Mutations in a minibinder directed at a lytic transglycosylase domain-containing protein

The target, a lytic transglycosylase domain-containing protein from a Gammaproteobacteria bacterium, is represented by this sequence: MRFVFGALLVFSLWQSSTILFAATMLRIHGGAEDESSVSQITLAREADNRNPKVLGWLVRYDPVLADRLRTARELTKLEPFLGSAWANLFELKLASRELDGEAELALAQAVEFSPYDPIVQEQLVRAGVAGWLAMPPNMRRTLIAVAADMLNSKASHRASVRRELVRDSGWLPLVCKERTHTMCSDS

The starting design is a 64-residue minibinder: MTYEELKEAFKEIVKELKEEGKFKGDIDDWSRASEIFAERVGNENASSLEILFIMSEVIIEENK

The site is mostly helical. In the starting design, binder helix 2 meets target Trp132, Leu133, Arg140, Arg141 and Ile144 and reaches Leu174 and Lys177. Binder helix 3 lies against target Trp132, Ser187 and much of the stretch from Asp168 to Leu174. All structures and binding effects described here are computed, and none is measured. Each trial mutates the working design, meaning the best design up to that point.

Trial 1 combines Ser34Ala in helix 2 with Leu52Tyr and Phe53Tyr in helix 3. Binder Ser34 hydrogen-bonds to target Trp132, Leu52 rests on target Trp132 and Trp171, and Phe53 on target Asp168 and Gly170. Carrying these mutations, the binder forms a predicted interaction far weaker than that of the working design. The variant cannot be placed reliably on the target. A lost hydrogen bond or crowding by tyrosine could be responsible, but the effects are not separable.

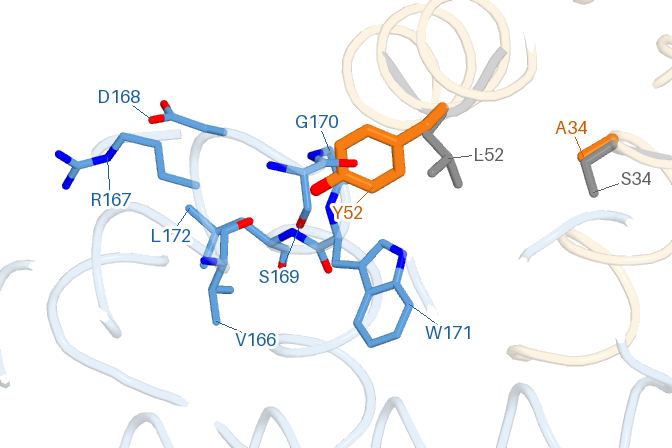
Leu52Tyr and Ser34Ala laid onto the earlier pose, with old side chains in gray, new ones in orange and target residues Val166 to Leu172 in blue. Dashes in these pictures mark polar contacts in a single prediction; the text goes by what most predictions agree on, which may be fewer bonds.

Trial 2 makes Ala38Val in helix 2 and Ser56Ile and Ile60Leu in helix 3. Ala38 touches target Leu133, Ser56 meets target Gly170 and Pro173, and Ile60 meets target Pro173 and Ser187. The predicted effect on binding is strongly unfavorable. No dependable binding geometry emerges, possibly because branched side chains do not fit where alanine and serine sat.

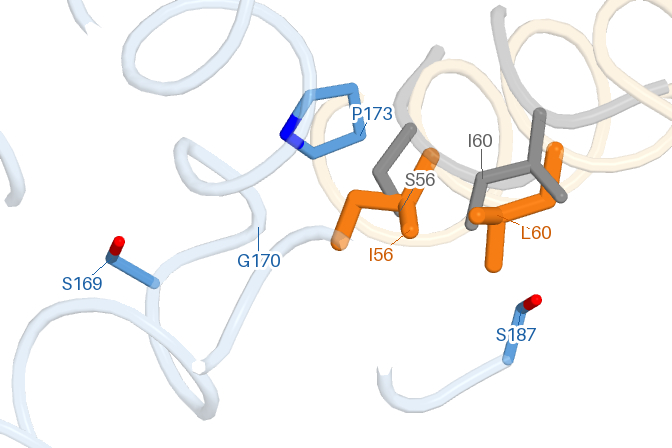
Ser56Ile and Ile60Leu beside target Ser169, Gly170, Pro173 and Ser187.

Trial 3 introduces Glu35Gln in helix 2, Asn43Tyr in the following loop and Ser48Asn in helix 3. Glu35 forms a salt bridge with target Arg140, Asn43 has no lasting contact, and Ser48 only grazes target Val129, Trp132 and Leu133. Predicted affinity improves, and all three mutations enter the working design. Gln35 hydrogen-bonds to Arg140, which also gains a bond from binder Ser31. Tyr43 and Asn48 both lie against Leu133, and Asn48 bonds to the backbone of Val129 and Leu133. Fuller coverage of this patch may explain the gain, though this trial credits no single mutation.

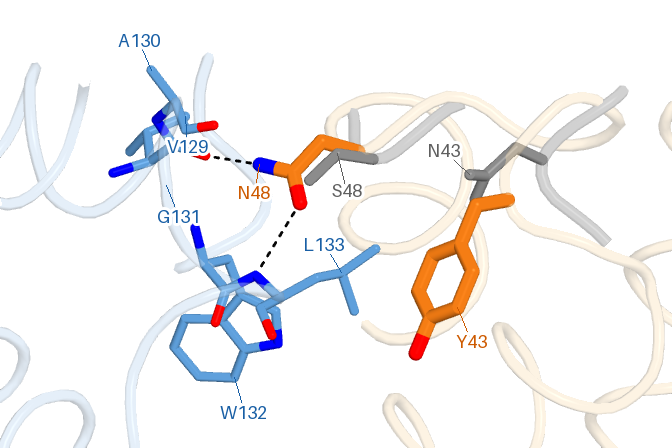
Ser48Asn and Asn43Tyr with target residues Val129 to Leu133.

Trial 4 pairs Ser34Ala with Ile59Met. Ser34 bonds to target Trp132, while Ile59 in helix 3 sits on target Pro173 and Leu174. Swapping in the pair is expected to leave a much weaker binder. Its position on the target is uncertain. As in trial 1, the serine hydroxyl is gone, which suggests that it matters, although methionine may also contribute.

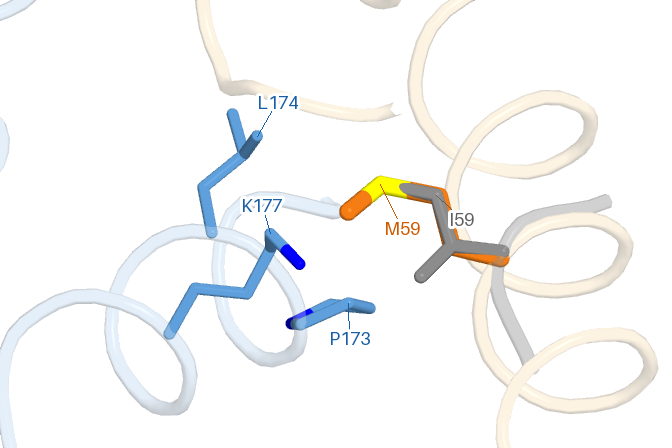
Ile59Met near target Pro173, Leu174 and Lys177.

Trial 5 tests Leu49Glu in helix 3, where leucine now only brushes target Val129, Asp168 and Ser169. With this mutation, the modelled interaction is stronger than that of the working design, and Glu49 is carried forward. The glutamate makes no persistent target contact, while elsewhere binder Ile27 gains contact with target Glu178. A polar residue may suit a position so little engaged, but the local contacts do not explain the gain.

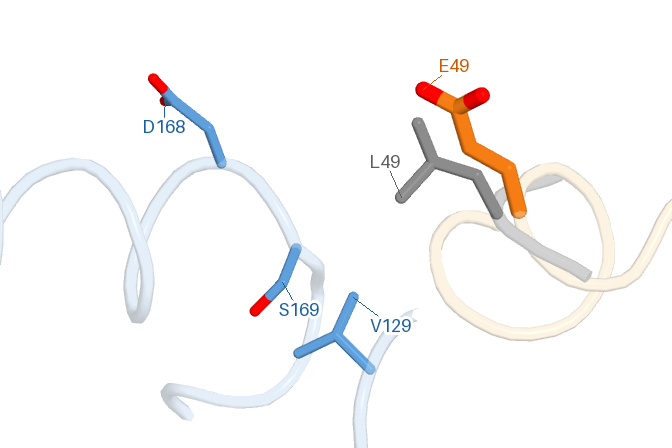
Leu49Glu with target Val129, Asp168 and Ser169.

Trial 6 combines Ser34Thr and Leu52Tyr, changing the serine bonded to target Trp132 and the leucine against target Trp132 and Trp171. The computed verdict on binding is strongly unfavorable. No reliable complex is obtained. Both mutations add bulk beside Trp132, so crowding is a plausible cause.

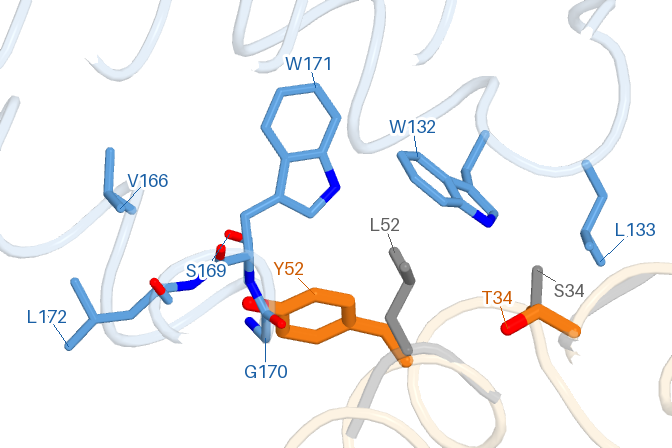
Leu52Tyr and Ser34Thr laid onto the earlier pose, with target residues including Trp132, Leu133 and Trp171.

Trial 7 makes Leu52Phe alone, at the same contact with the target tryptophans. Predicted affinity falls far below that of the working design. Phe52 keeps both tryptophans and also reaches target Val129, Gly170 and Leu174. Amid other shifts, binder Trp30 leaves Leu174, and binder Ser31 and Gln35 lose hydrogen bonding to target Arg140. The larger ring seems to gain its contacts at the cost of displacing helix 2.

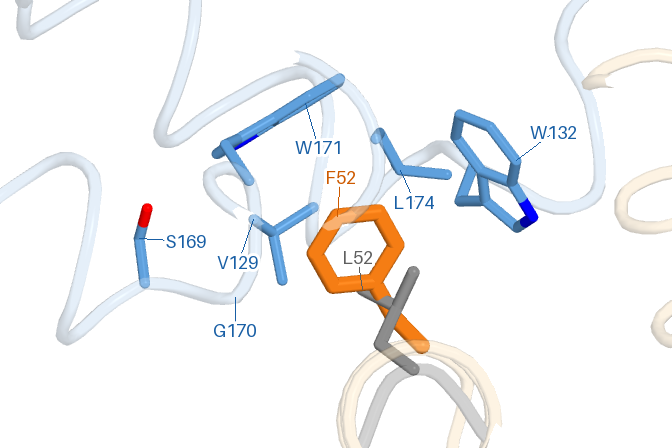
Leu52Phe among target Val129, Trp132, Gly170, Trp171 and Leu174.

Trial 8 tests Asn48Ile, replacing the amide that bonds to the backbone of target Val129 and Leu133. The substitution is predicted to leave a much weaker binder. Ile48 lies against target Trp132 and Leu133 without those bonds, and binder Ile27 and Trp30 lose contact with target Lys177. Nonpolar packing apparently cannot replace well-placed hydrogen bonds here.

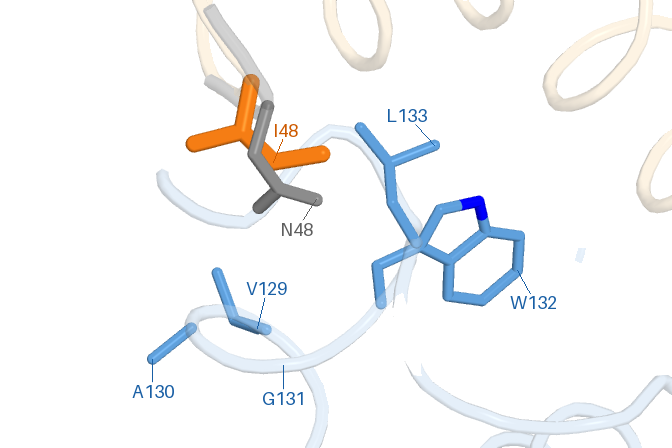
Asn48Ile beside target residues Val129 to Leu133.

Trial 9 joins Asn48Glu and Leu52Lys. Asn48 holds the target backbone at Val129 and Leu133, and Leu52 covers target Trp132 and Trp171. Carrying both mutations, the binder forms a far weaker predicted interaction than the working design does. Its placement is unresolved. Burying charges at these positions would probably be costly, since they must shed bound water.

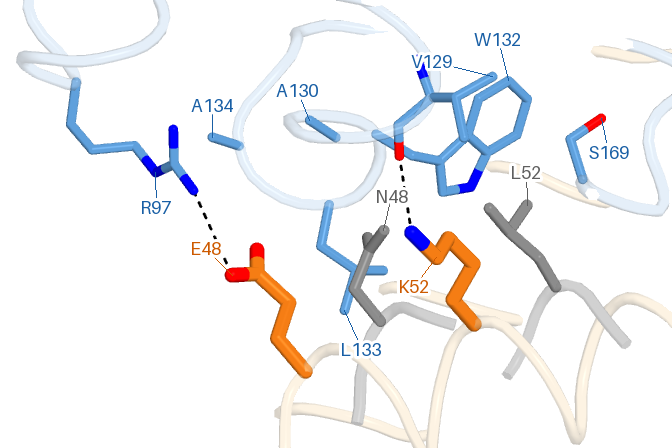
Asn48Glu and Leu52Lys with target residues including Val129, Trp132, Leu133 and Ser169.

Trial 10 makes Leu52Asn, putting a polar side chain of similar size against target Trp132 and Trp171. The predicted effect on binding is unfavorable. Asn52 still touches both rings and adds hydrogen bonds to Trp171 and the backbone of target Val129, while binder Asn48 trades its Val129 bond for one to target Ala130. The new bonds seemingly do not repay the loss of leucine's nonpolar surface.

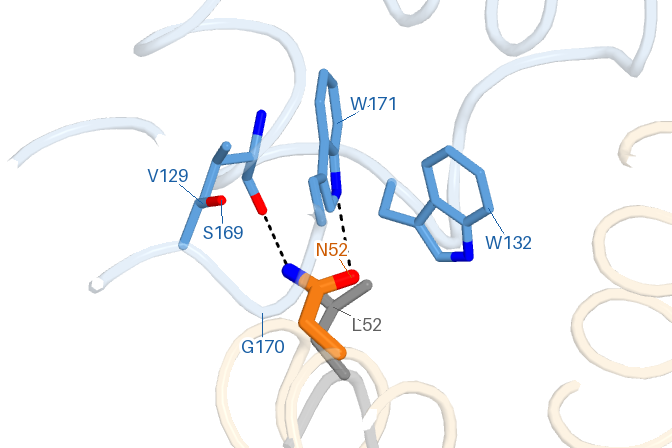
Leu52Asn near target Val129, Trp132 and Trp171.

Trial 11 places a polar ring at that tryptophan contact with Leu52His. Computed affinity is greatly diminished relative to the working design. His52 both touches and hydrogen-bonds to target Val129 and Trp171, and it stays against Trp132. Binder Asn48 gains contacts, but binder Gly25 and Ile27 release target Lys177, and binder Tyr43 leaves target Leu133. As with phenylalanine, fitting a ring here appears to disturb other parts of the interface.

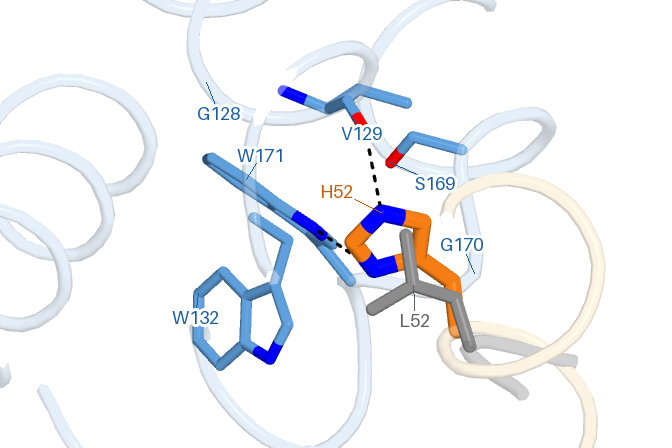
Leu52His with target residues including Val129, Trp132 and Trp171.

Trial 12 tests Asn48Glu by itself, at the residue bonded to the backbone of target Val129 and Leu133. Swapping it in is expected to weaken binding greatly. Glu48 keeps the bond and packing at Leu133 but not the bond to Val129, and the binder loses contacts with target Lys177, Glu178 and Ser187. Glutamate is longer than asparagine and, like isoleucine, normally has no side-chain donor for a backbone carbonyl, which may account for both results.

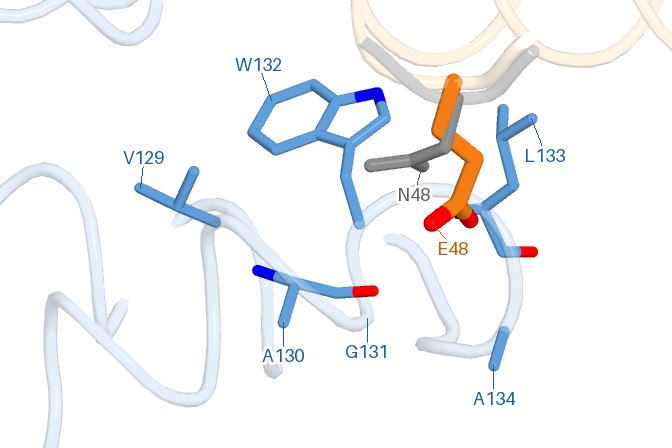
Asn48Glu beside target residues Val129 to Ala134.

Trial 13 makes Gln35Glu, restoring the starting residue where glutamine hydrogen-bonds to target Arg140. With it, the modelled interaction is weaker than that of the working design. The salt bridge returns, but binder Ile27 parts from target Lys177 and Glu178, and binder Asn48 no longer packs against target Leu133. This isolates a predicted preference for glutamine in this background, perhaps because the salt bridge draws the binder into a poorer overall fit.

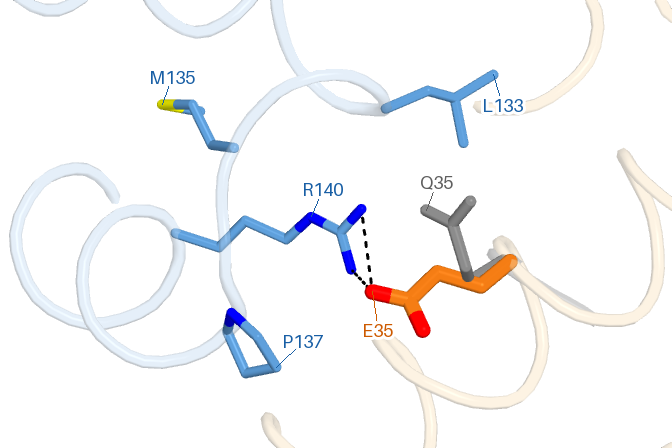
Gln35Glu with target Leu133, Met135, Pro137 and Arg140.

Trial 14 combines Asp28Trp, Ser34Phe and Phe53Tyr. Asp28 in helix 2 forms a salt bridge with target Arg141, Ser34 bonds to target Trp132, and Phe53 lies along target Asp168 to Gly170. The computed effect on binding is strongly unfavorable. The variant has no trustworthy bound arrangement. Replacing small polar partners with large rings could both remove bonds and obstruct helix 2, but no single cause is isolated.

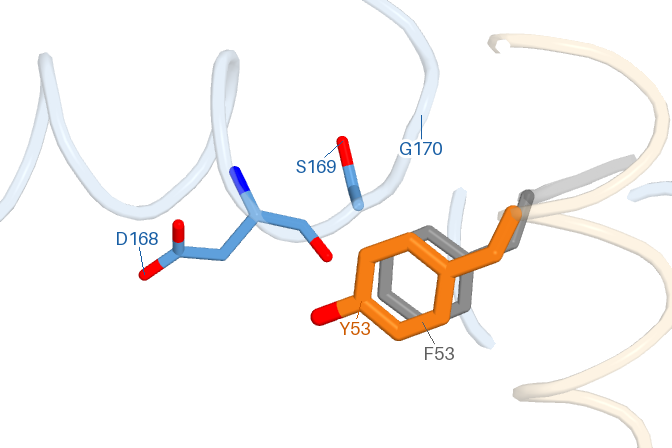
Phe53Tyr laid onto the earlier pose beside target Asp168, Ser169 and Gly170.

Trial 15 tests Leu52Glu, bringing an acid to the contact with target Trp132 and Trp171. Predicted affinity drops sharply from that of the working design. Glu52 touches both rings and hydrogen-bonds to Trp171, while binder Ile27 loses target Lys177 and binder Ile60 loses target Ser187. A charge is probably poorly accommodated against this aromatic surface, even with a bonding partner.

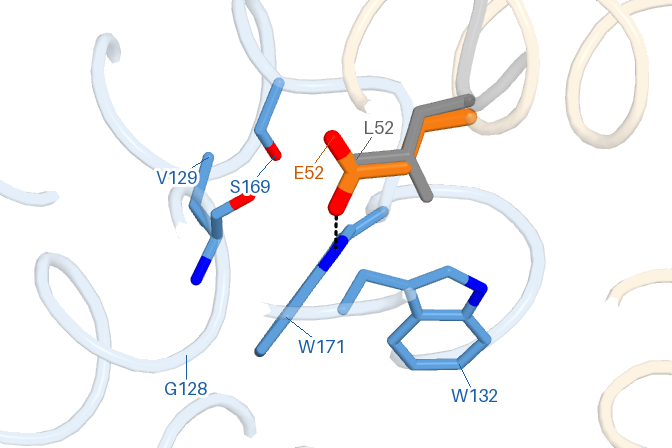
Leu52Glu near target Val129, Trp132 and Trp171.

Trial 16 pairs Ile27Thr with Ser31Tyr in helix 2. Ile27 contacts target Ile144, Lys177 and Glu178, and Ser31 hydrogen-bonds to target Arg140. The pair is predicted to leave a much weaker binder. No convincing placement is found, so reduced nonpolar contact at position 27 and added bulk at position 31 both remain possible causes.

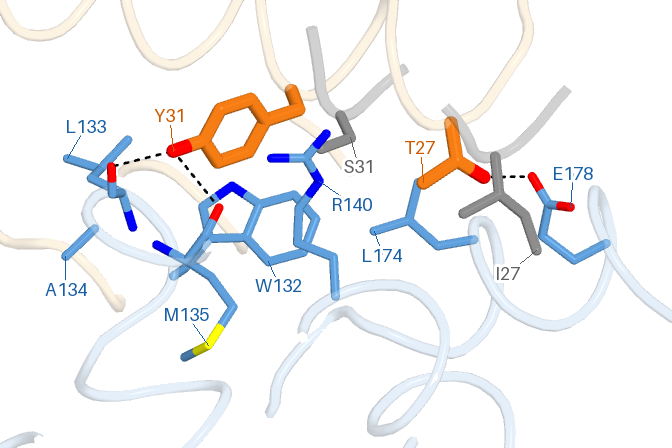
Ser31Tyr and Ile27Thr with target residues including Trp132, Arg140, Leu174 and Glu178.

Trial 17 makes Asp28Glu and Phe53Leu. Asp28 pairs with target Arg141, and Phe53 rests on target Asp168, Ser169 and Gly170. Carrying these mutations, the binder forms a stronger predicted interaction, and both join the working design. Glu28 keeps the salt bridge, Leu53 makes only glancing contact, and binder Ile27 gains contact with Arg141. A longer acid or less bulk at position 53 may let the helices settle better, but their contributions cannot be separated.

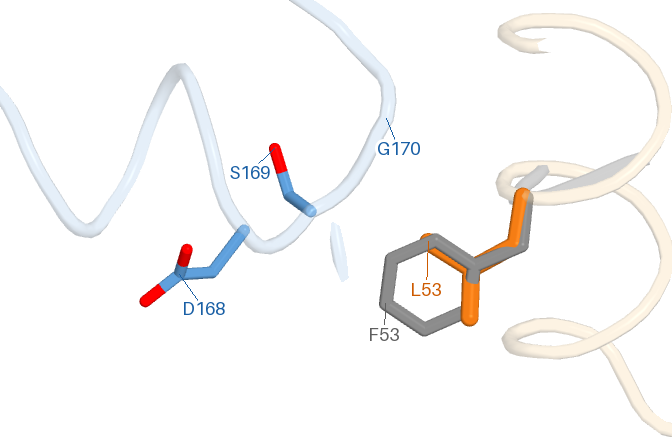
Phe53Leu beside target Asp168, Ser169 and Gly170.

Trial 18 combines Ser31Tyr, Tyr43Phe and Ile51Ala. Ser31 bonds to target Arg140, while Tyr43 in the loop and Ile51 in helix 3 both touch target Leu133. The predicted effect on binding is strongly unfavorable. Tyr31 spreads across target Trp132, Pro137, Arg140, Arg141, Ile144 and Leu174, and Phe43 and Ala51 stay on Leu133. However, binder Ile27 leaves Arg141 and Ile144, and binder Ser34 loses its hydrogen bond to Trp132. The new tyrosine may displace its neighbors, although the other mutations could share responsibility.

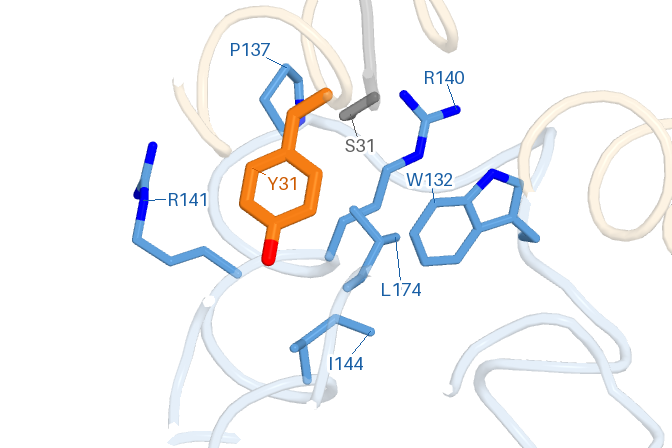
Ser31Tyr among target Trp132, Pro137, Arg140, Arg141, Ile144 and Leu174.

The best design overall comes from trial 17 and carries Asp28Glu, Glu35Gln, Asn43Tyr, Ser48Asn, Leu49Glu and Phe53Leu. It is predicted to bind far better than the starting design, and its interface is modelled with confidence.

Its sequence is: MTYEELKEAFKEIVKELKEEGKFKGDIEDWSRASQIFAERVGYENASNEEILLIMSEVIIEENK

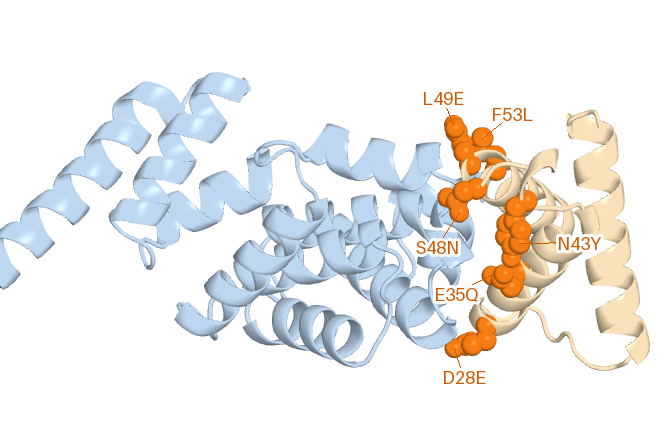
The whole final complex, with the target in pale blue, the binder in pale orange and side chains that differ from the start as orange spheres.

Against this target, the predictions favor a medium-sized nonpolar side chain on Trp132 and Trp171, with neutral hydrogen-bonding groups nearby. Single mutations give the clearest evidence. Binder position 52 favors leucine over every aromatic, polar or charged replacement tried, and the similarly sized asparagine costs least. Position 48 favors asparagine, whose short amide reaches the target backbone at Val129 and Leu133. Position 35 favors glutamine over glutamate opposite target Arg140, and position 49 favors glutamate over leucine despite making no lasting contact.

Evidence elsewhere comes from combined mutations and is less certain. It favors small hydrogen-bonding serines at binder positions 31 and 34, an acid at 28 for target Arg141, isoleucine at 27, and Tyr43 and Ile51 around target Leu133. Position 53 does not appear to need a ring. Binder Trp30, Met55, Ser56, Ile59 and Ile60 complete the packing around target Pro173 and Leu174. The predictions argue against rings or charges at position 52, against giving up the amide at 48 and, more tentatively, against added bulk at 31, 34, 38 and 56. Extra contacts at one residue are a poor guide to predicted affinity when they come at the expense of the rest of the interface.